Tuning a nanobody against a CBS domain-containing protein

A glutamate near the start of a helix puts a negative charge in the middle of this site, between a short strand on one side and further turns of the helix on the other. It belongs to the target, a CBS domain-containing protein from Alphaproteobacteria, and the sequence here may be just one domain of it. Nothing was measured in a lab: every structure and outcome is a computed prediction.

Target sequence: MYRIYSAPAGAEDIPPLERDRLLHKDVADMDEAIGWAAHMSRTGHAVLLIEGDDGTSLGAGEIASALRQRMS

Starting binder, a 124-residue nanobody: QVQLQESGGGLVQAGGSLRLSCAASGRTSSINVMGWFRQAPGKEREFVAAILWKFNIPYDADSVKGRFAISRDNAKNTVYLQMNSLKPEDTAVYYCAASTSKSGMSDISRYAYWGQGTQVTVSS

Structure prediction before any mutation:
């Protein structure tokens, strides 16, 4: 299970420690997580964090890179 | 214990290309991230690119975006760095590194295993 945290446009400054103030989505696997991140990015959201129950953690920069590679 | 062996460094003209390879051996099942750092004379070692192994998710530094591409061959436990459009400022010793962490791909403190380094020199 992976959780994707995002902020609406204009709310990008919400600290990552304040996860309760962020939008979130739970998905089954990493491919779905990156797909949701792509959707959120296209709709103007800042995608800030992906965390997995397997200990995986991707920050905003790593997510942006994954989206860029997926599109090529 | 993990051993990392780099290859592919050398001298190249500005605008040229090189491909670096790094093969991992030993207890490789514990590796979650493999990547590349570089160190130019008089500078600190800096992040270049890494790949989160399980998911094949690459991540690269801003200074190399669009010019360098990291990839892997899972069967050979080998990571590659394709370096295109090389500039003199890319001149450095390039180090392969590996981490048992699943986070912080650009955080040098997370990398426990290091190769000996391979010199890349870009002439104008």
């Amino acid at each position: 299970m992976y959780r994707i945290y995002s902020a609406p446009a204009g709310a990008e400054d919400i600290p990552p420690l304040e996860r309760d103030r962020l939008l979130h989505k739970d998905v089954a696997d990493m491919d779905e997580a990156i797909g949701w991140a792509a959707h959120m990015s296209r709709t103007g959201h800042a995608v800030l964090l992906i965390e997995g129950d397997d200990g995986t953690s991707l920050g905003a920069g790593e997510i942006a890179s994954a989206l860029r590679q997926r599109m090529s | 214990q993990v051993q990392l062996q780099e290859s592919g460094g050398g001298l190249v003209q500005a605008g040229g290309s090189l491909r670096l390879s790094c093969a991992a051996s030993g207890r490789t099942s514990s590796i979650n991230v493999m990547g590349w750092f570089r160190q130019a004379p008089g500078k600190e070692r800096e992040f270049v690119a890494a790949i989160l192994w399980k998911f094949n998710i690459p991540y690269d530094a801003d200074s190399v975006k669009g010019r360098f591409a990291i990839s892997r061959d899972n069967a050979k436990n080998t990571v590659y760095l394709q370096m295109n459009s090389l500039k003199p400022e890319d001149t450095a010793v390039y180090y392969c590194a590996a981490s048992t962490s699943k986070s912080g791909m650009s955080d040098i403190s997370r990398y426990a295993y290091w190769g000996q380094g391979t010199q890349v020199t870009v002439s104008s």

Numbering runs sequentially along each chain, with no antibody scheme. The glutamate is Glu62, and its helix also presents Gly61, Ser65, Ala66, Arg68 and Gln69. The site continues through Asp54 in a loop, the strand from Gly55 to Leu58, and nearby Tyr2 and Met30. The nanobody meets it mainly with its CDR2 and CDR3 loops. Each variant makes one swap in the running best, which at first is the starting design.

1. For K102L, the predicted outcome is a loss of affinity. The binder's Lys102, in CDR3, hydrogen-bonds to the backbone of the target's Asp54, rests against Gly55 and pairs backbone to backbone with Ser57. Leucine keeps the pairing and touches Asp54, Gly55 and Thr56, while the binder's Asn56 gains a backbone bond to the target's Gln69. The missing bond to Asp54 may be the cost in this setting.

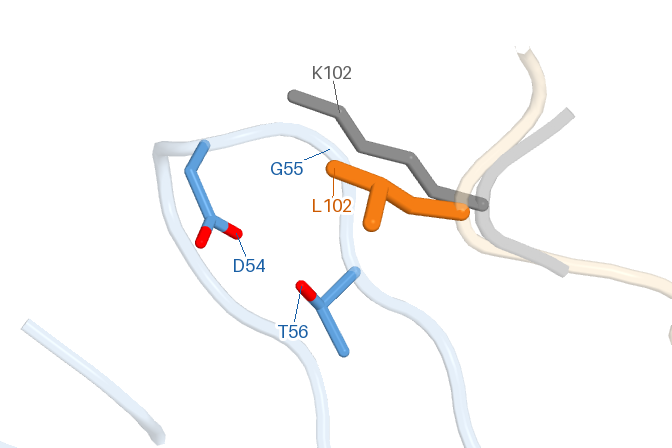
K102L beside the target's Asp54, Gly55 and Thr56, with the old side chain in gray, the new one in orange and target residues in blue. The close-ups each come from a single predicted structure, whose polar contacts are dashed; a bond that most other predictions lack is treated as absent in the text.

2. Versus the running best, F55S is predicted to bind far worse. The binder's Phe55, in CDR2, lays its ring against the target's Tyr2, Met30 and Thr56. With serine, the complex has no reliable placement. A small polar side chain probably cannot cover this largely hydrophobic patch.

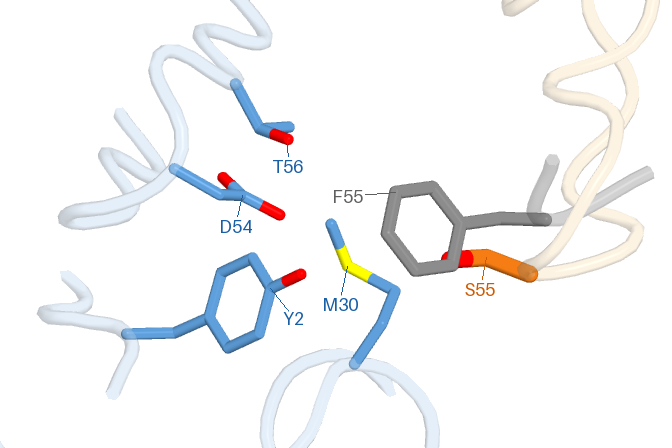
F55S with the target's Tyr2, Met30, Asp54 and Thr56.

3. Modelled affinity after Y59H stands about level with that of the running best. The binder's Tyr59, in CDR2, lies along the target helix at Gly61, Glu62 and Ser65. Histidine covers the same residues and adds a hydrogen bond to Ser65, but the binder's Pro58 loses its backbone bond to that serine. The changes may cancel, and tyrosine stays.

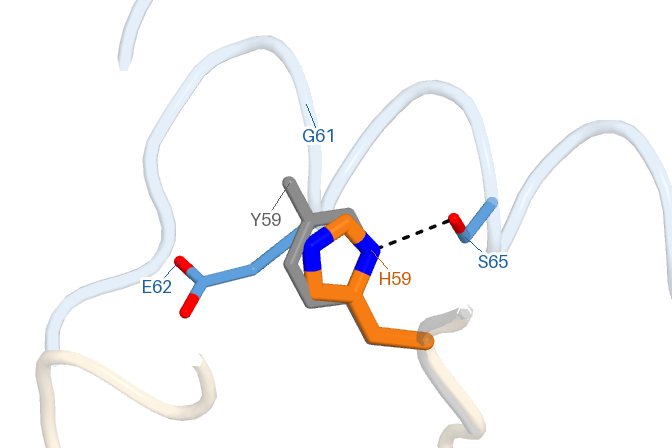
Y59H with the target's Gly61, Glu62 and Ser65.

4. For the M105L variant, computed affinity falls. The binder's Met105, in CDR3, leans on the target's Glu62 and bonds to it through the backbone. Leucine does both as well, so the contacts do not explain the drop. Its branched shape may fit less comfortably than flexible methionine.

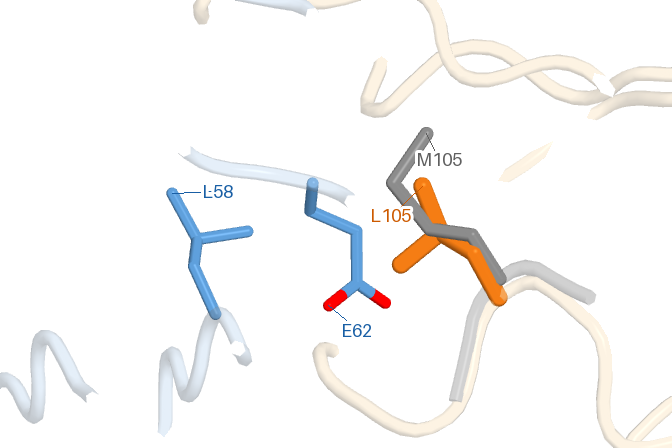
M105L near the target's Leu58 and Glu62.

5. L52Y seems to hurt predicted binding. The binder's Leu52, in CDR2, only grazes the target's Thr56 and Leu58, whereas tyrosine presses against both. The binder's Ile57 also gains contact with the target's Leu58, and its Ser103 comes away from the target's Ser57. The bulky ring may be nudging the loops out of their preferred fit.

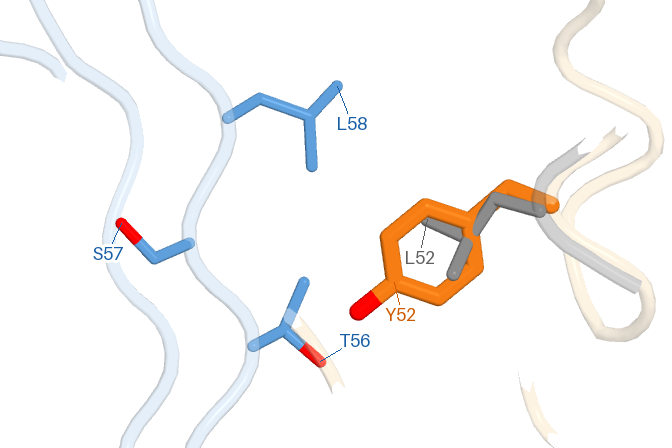
L52Y with the target's Thr56, Ser57 and Leu58.

6. M105N comes out with lower predicted affinity. Methionine's contacts with the target's Glu62 give way to a complex too uncertain to interpret. Asparagine is shorter and polar, and since leucine also falls short, length and flexibility may matter here as well as hydrophobicity.

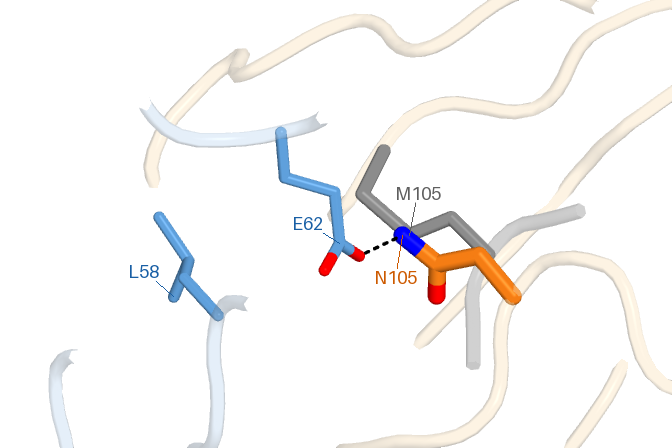
M105N near the target's Leu58 and Glu62.

7. Against the running best, G104W is expected to bind worse. The binder's Gly104, in CDR3, just brushes the target's Glu62, and the tryptophan variant finds no dependable pose. There may be no room for so large a ring, or the loop may need a backbone shape that comes easily to glycine.

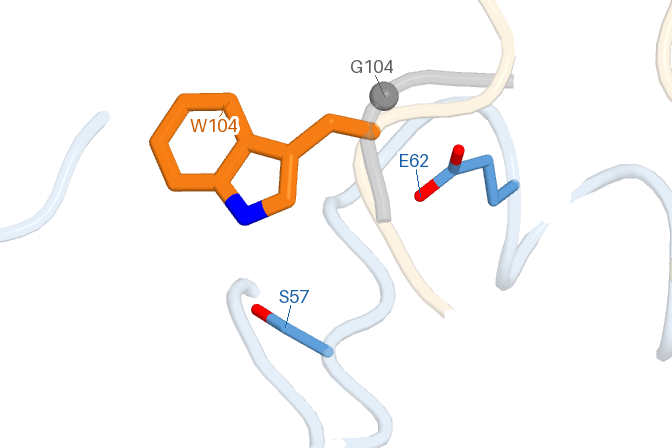
G104W near the target's Ser57 and Glu62.

8. Predicted affinity after F55L stands far below that of the running best. Leucine keeps the position hydrophobic, yet the docking becomes uncertain, as it does with serine. Greasiness alone appears insufficient: the target's Tyr2, Met30 and Thr56 seem to need the reach and flat face of the phenylalanine ring.

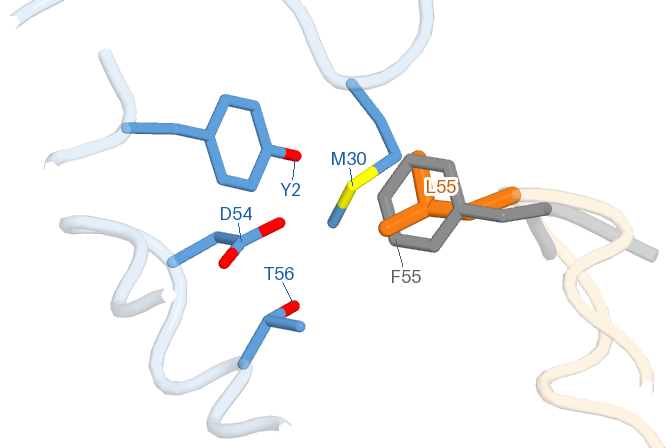
F55L with the target's Tyr2, Met30, Asp54 and Thr56.

9. With I57G, modelled affinity falls sharply. The binder's Ile57, in CDR2, nestles against the target's Met30 and Ala66, and the glycine variant cannot be placed with confidence. Removing the side chain probably leaves a gap between these nonpolar residues and may loosen the loop too.

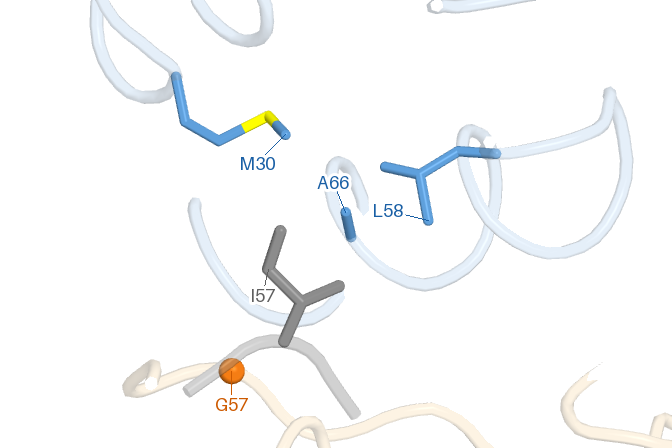
I57G, laid onto the earlier design's pose, with the target's Met30, Leu58 and Ala66.

10. S103G seems to help predicted binding. The binder's Ser103, in CDR3, rests on the target's Ser57, while glycine merely skims Ser57, Leu58 and Glu62. Backbone hydrogen bonds appear elsewhere, from the binder's Gly104 to Glu62 and from its Asn56 to Gln69. Shedding the side chain may let the loop settle closer to the helix. This variant becomes the running best.

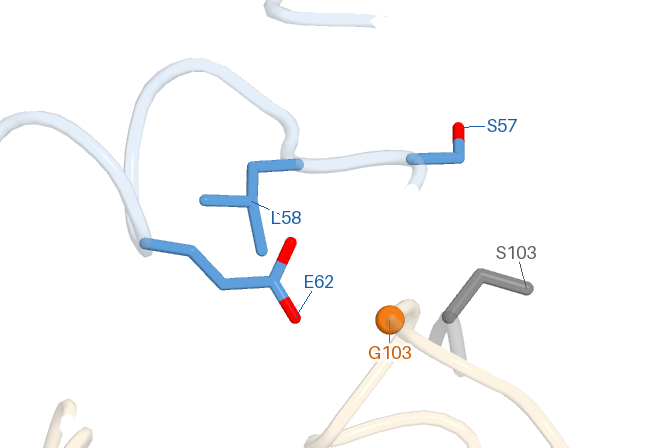
S103G with the target's Ser57, Leu58 and Glu62.

11. For M105R, the prediction is a large loss of affinity. A positive charge beside the target's Glu62 looks attractive on paper, but methionine's contacts are replaced by no trustworthy pose at all. Taken with leucine and asparagine, this suggests a spot suited to a slim, flexible, uncharged side chain.

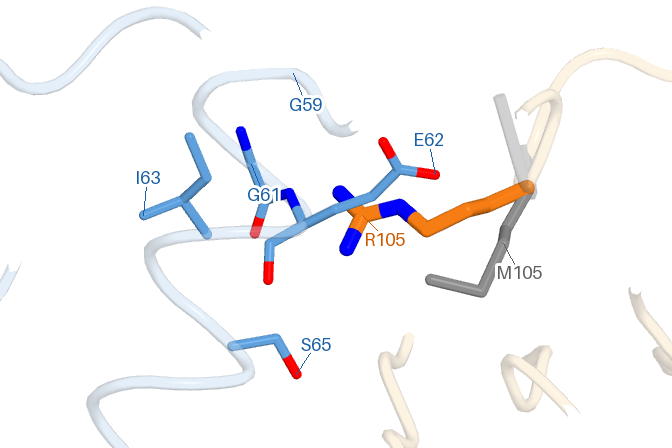
M105R, laid onto the earlier design's pose, with the target's Gly61, Glu62 and Ser65 among its neighbors.

12. Versus the running best, I57L is predicted to bind about equally well. Leucine keeps the contact with the target's Met30 and gives up the one with Ala66. A hydrophobic side chain of the same size apparently serves, even with different branching. Isoleucine is retained.

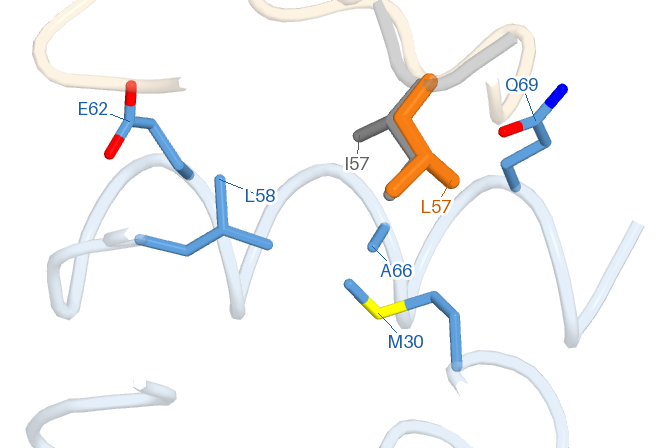
I57L with the target's Met30, Leu58, Glu62, Ala66 and Gln69.

13. Computed affinity after S101D stands roughly level with that of the running best. Neither serine nor aspartate at this CDR3 position makes lasting contact with the target, which likely explains why the added charge goes unnoticed. The swap is not kept.

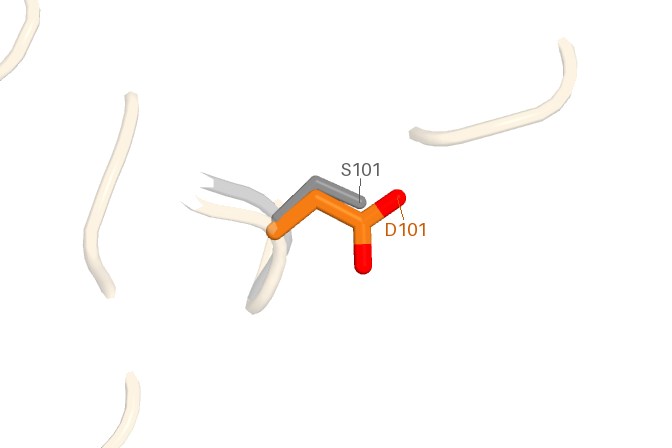
S101D, with no target residue close enough to be drawn.

14. For the P58L variant, predicted affinity rises. The binder's Pro58, in CDR2, touches the target's Gln69 and makes a backbone hydrogen bond to Ser65. Leucine keeps both and adds a backbone bond to Gln69. Proline has no backbone NH and restricts the chain, so replacing it plausibly frees the loop to engage the glutamine. The swap joins S103G in the running best.

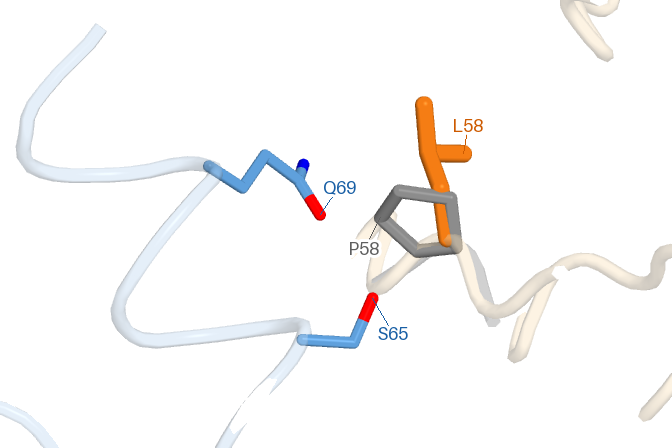
P58L with the target's Ser65 and Gln69.

15. Y59H, on this newer background, seems to help modelled binding. As before, histidine takes over tyrosine's place against the target's Gly61, Glu62 and Ser65 and bonds to Ser65, while binder position 58 loses its backbone bond to that serine. The contacts do not show why the same trade now pays, though the intervening swaps may seat the smaller, polar ring better. His59 is carried forward.

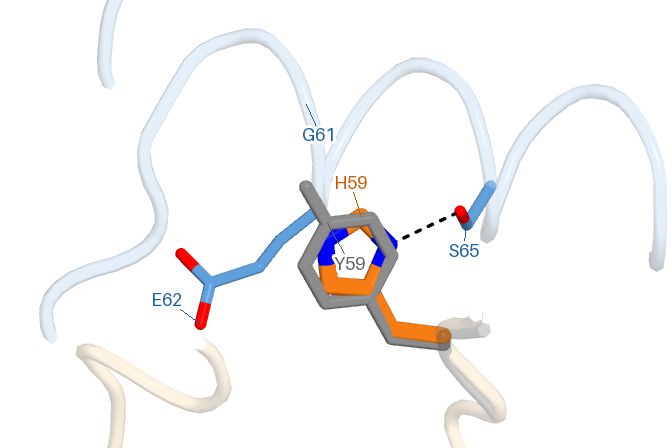
Y59H on the newer background, with the target's Gly61, Glu62 and Ser65.

16. N56T brings a predicted loss of affinity. The binder's Asn56, in CDR2, makes a backbone hydrogen bond to the target's Gln69, and threonine preserves it. The binder's framework Lys65 also comes up against the target's Arg68. That meeting of like charges could contribute, or branched threonine may suit the loop's turn less well, but the cause is unclear.

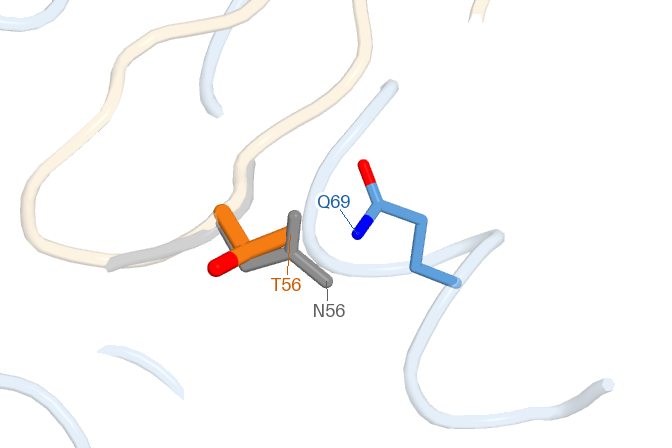
N56T with the target's Gln69.

17. Compared with the present running best, K102L is expected to bind about equally well. Leucine again gives up the hydrogen bond to the target's Asp54 backbone, while touching Asp54, Gly55 and Thr56 and keeping the pairing with Ser57. The binder's Phe55 regains contact with Thr56. Unlike the starting design, this one tolerates the swap, perhaps because it is better supported elsewhere. Lysine stays.

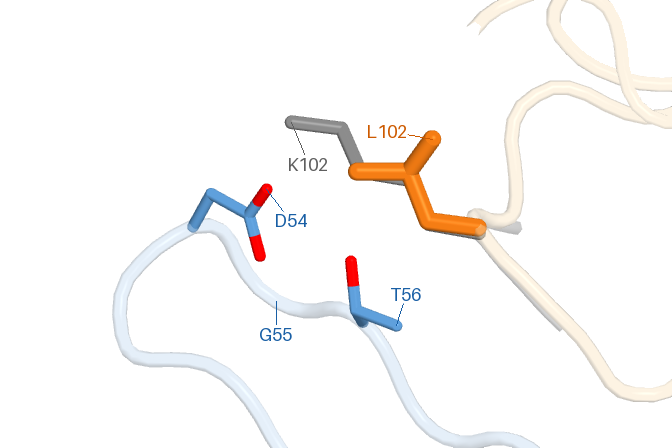
K102L on the newer background, with the target's Asp54, Gly55 and Thr56.

18. Predicted affinity after L58P stands far below that of the running best. The restored proline still touches the target's Gln69 but lacks leucine's backbone bond to it. Elsewhere the binder's Ile57 reaches Met30, His59 bonds to the Gly61 backbone, Lys65 meets Arg68, and Lys102 leaves Thr56. The result supports the idea that the bond to Gln69 matters, and hints that His59 depends on its leucine neighbor.

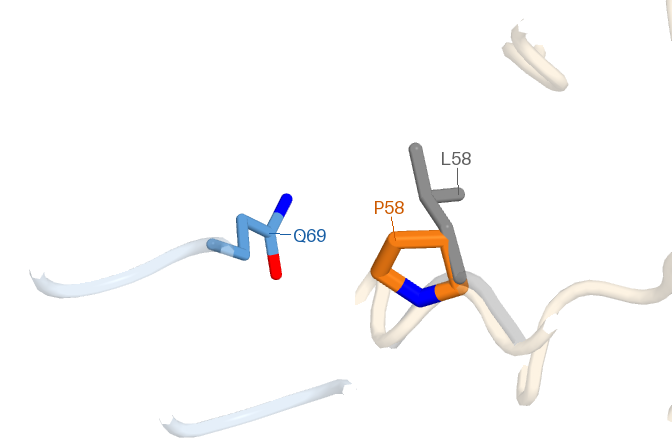
L58P with the target's Gln69.

19. With I57H, computed affinity falls. In the running best, the binder's Ile57 sits against the target's Ala66, and histidine extends the contact to Met30 and Ile34. All of these are nonpolar, so a polar ring probably pays a price for being buried among them, despite touching more of the target.

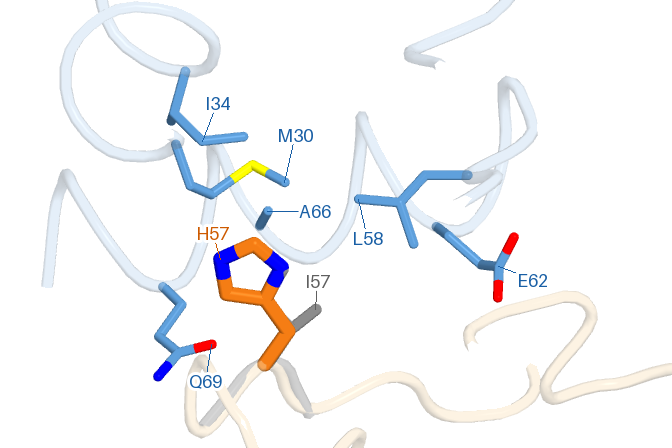
I57H with the target's Met30, Ile34 and Ala66 among its neighbors.

The best design overall carries S103G, P58L and Y59H. It is predicted to bind far better than the starting nanobody, although its modelled interface is only moderately certain.

Final sequence: QVQLQESGGGLVQAGGSLRLSCAASGRTSSINVMGWFRQAPGKEREFVAAILWKFNILHDADSVKGRFAISRDNAKNTVYLQMNSLKPEDTAVYYCAASTSKGGMSDISRYAYWGQGTQVTVSS

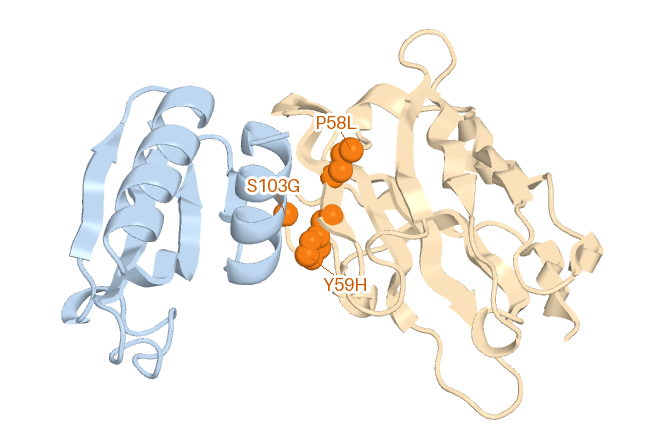
The whole final complex, with the target in pale blue, the binder in pale orange and the side chains that differ from the start as orange spheres.

So what does this target want? In CDR2, the predictions favor an aromatic ring at binder position 55, where phenylalanine covers the target's Tyr2 and Met30, and a medium hydrophobic side chain at 57, either isoleucine or leucine, facing the Met30 and Ala66 patch. Along the helix they favor asparagine at 56 and leucine at 58, both making backbone bonds to Gln69. With those and Gly103 in place, histidine is preferred at 59, where it bonds to Ser65.

In CDR3, the predictions favor glycine at 103 and 104 and methionine at 105, an arrangement that lets the backbone bond to the target's Glu62. Position 102 pairs with Ser57 through its backbone, and lysine is the safer choice there because leucine matches it only in the later design. The final model also has a salt bridge from the binder's Lys54 to the target's Asp54, and the binder's Lys65 remains near the like-charged Arg68, but no swap tests either position.

The predictions argue against shrinking the side chains at 55 or 57, putting histidine at 57, threonine at 56 or proline at 58, adding large rings at 52 or 104, and replacing Met105 with a branched, polar or charged residue. Extra contact alone does not reliably raise predicted affinity here: the modelled site seems to favor well-fitted nonpolar side chains and loops whose backbones can reach the helix.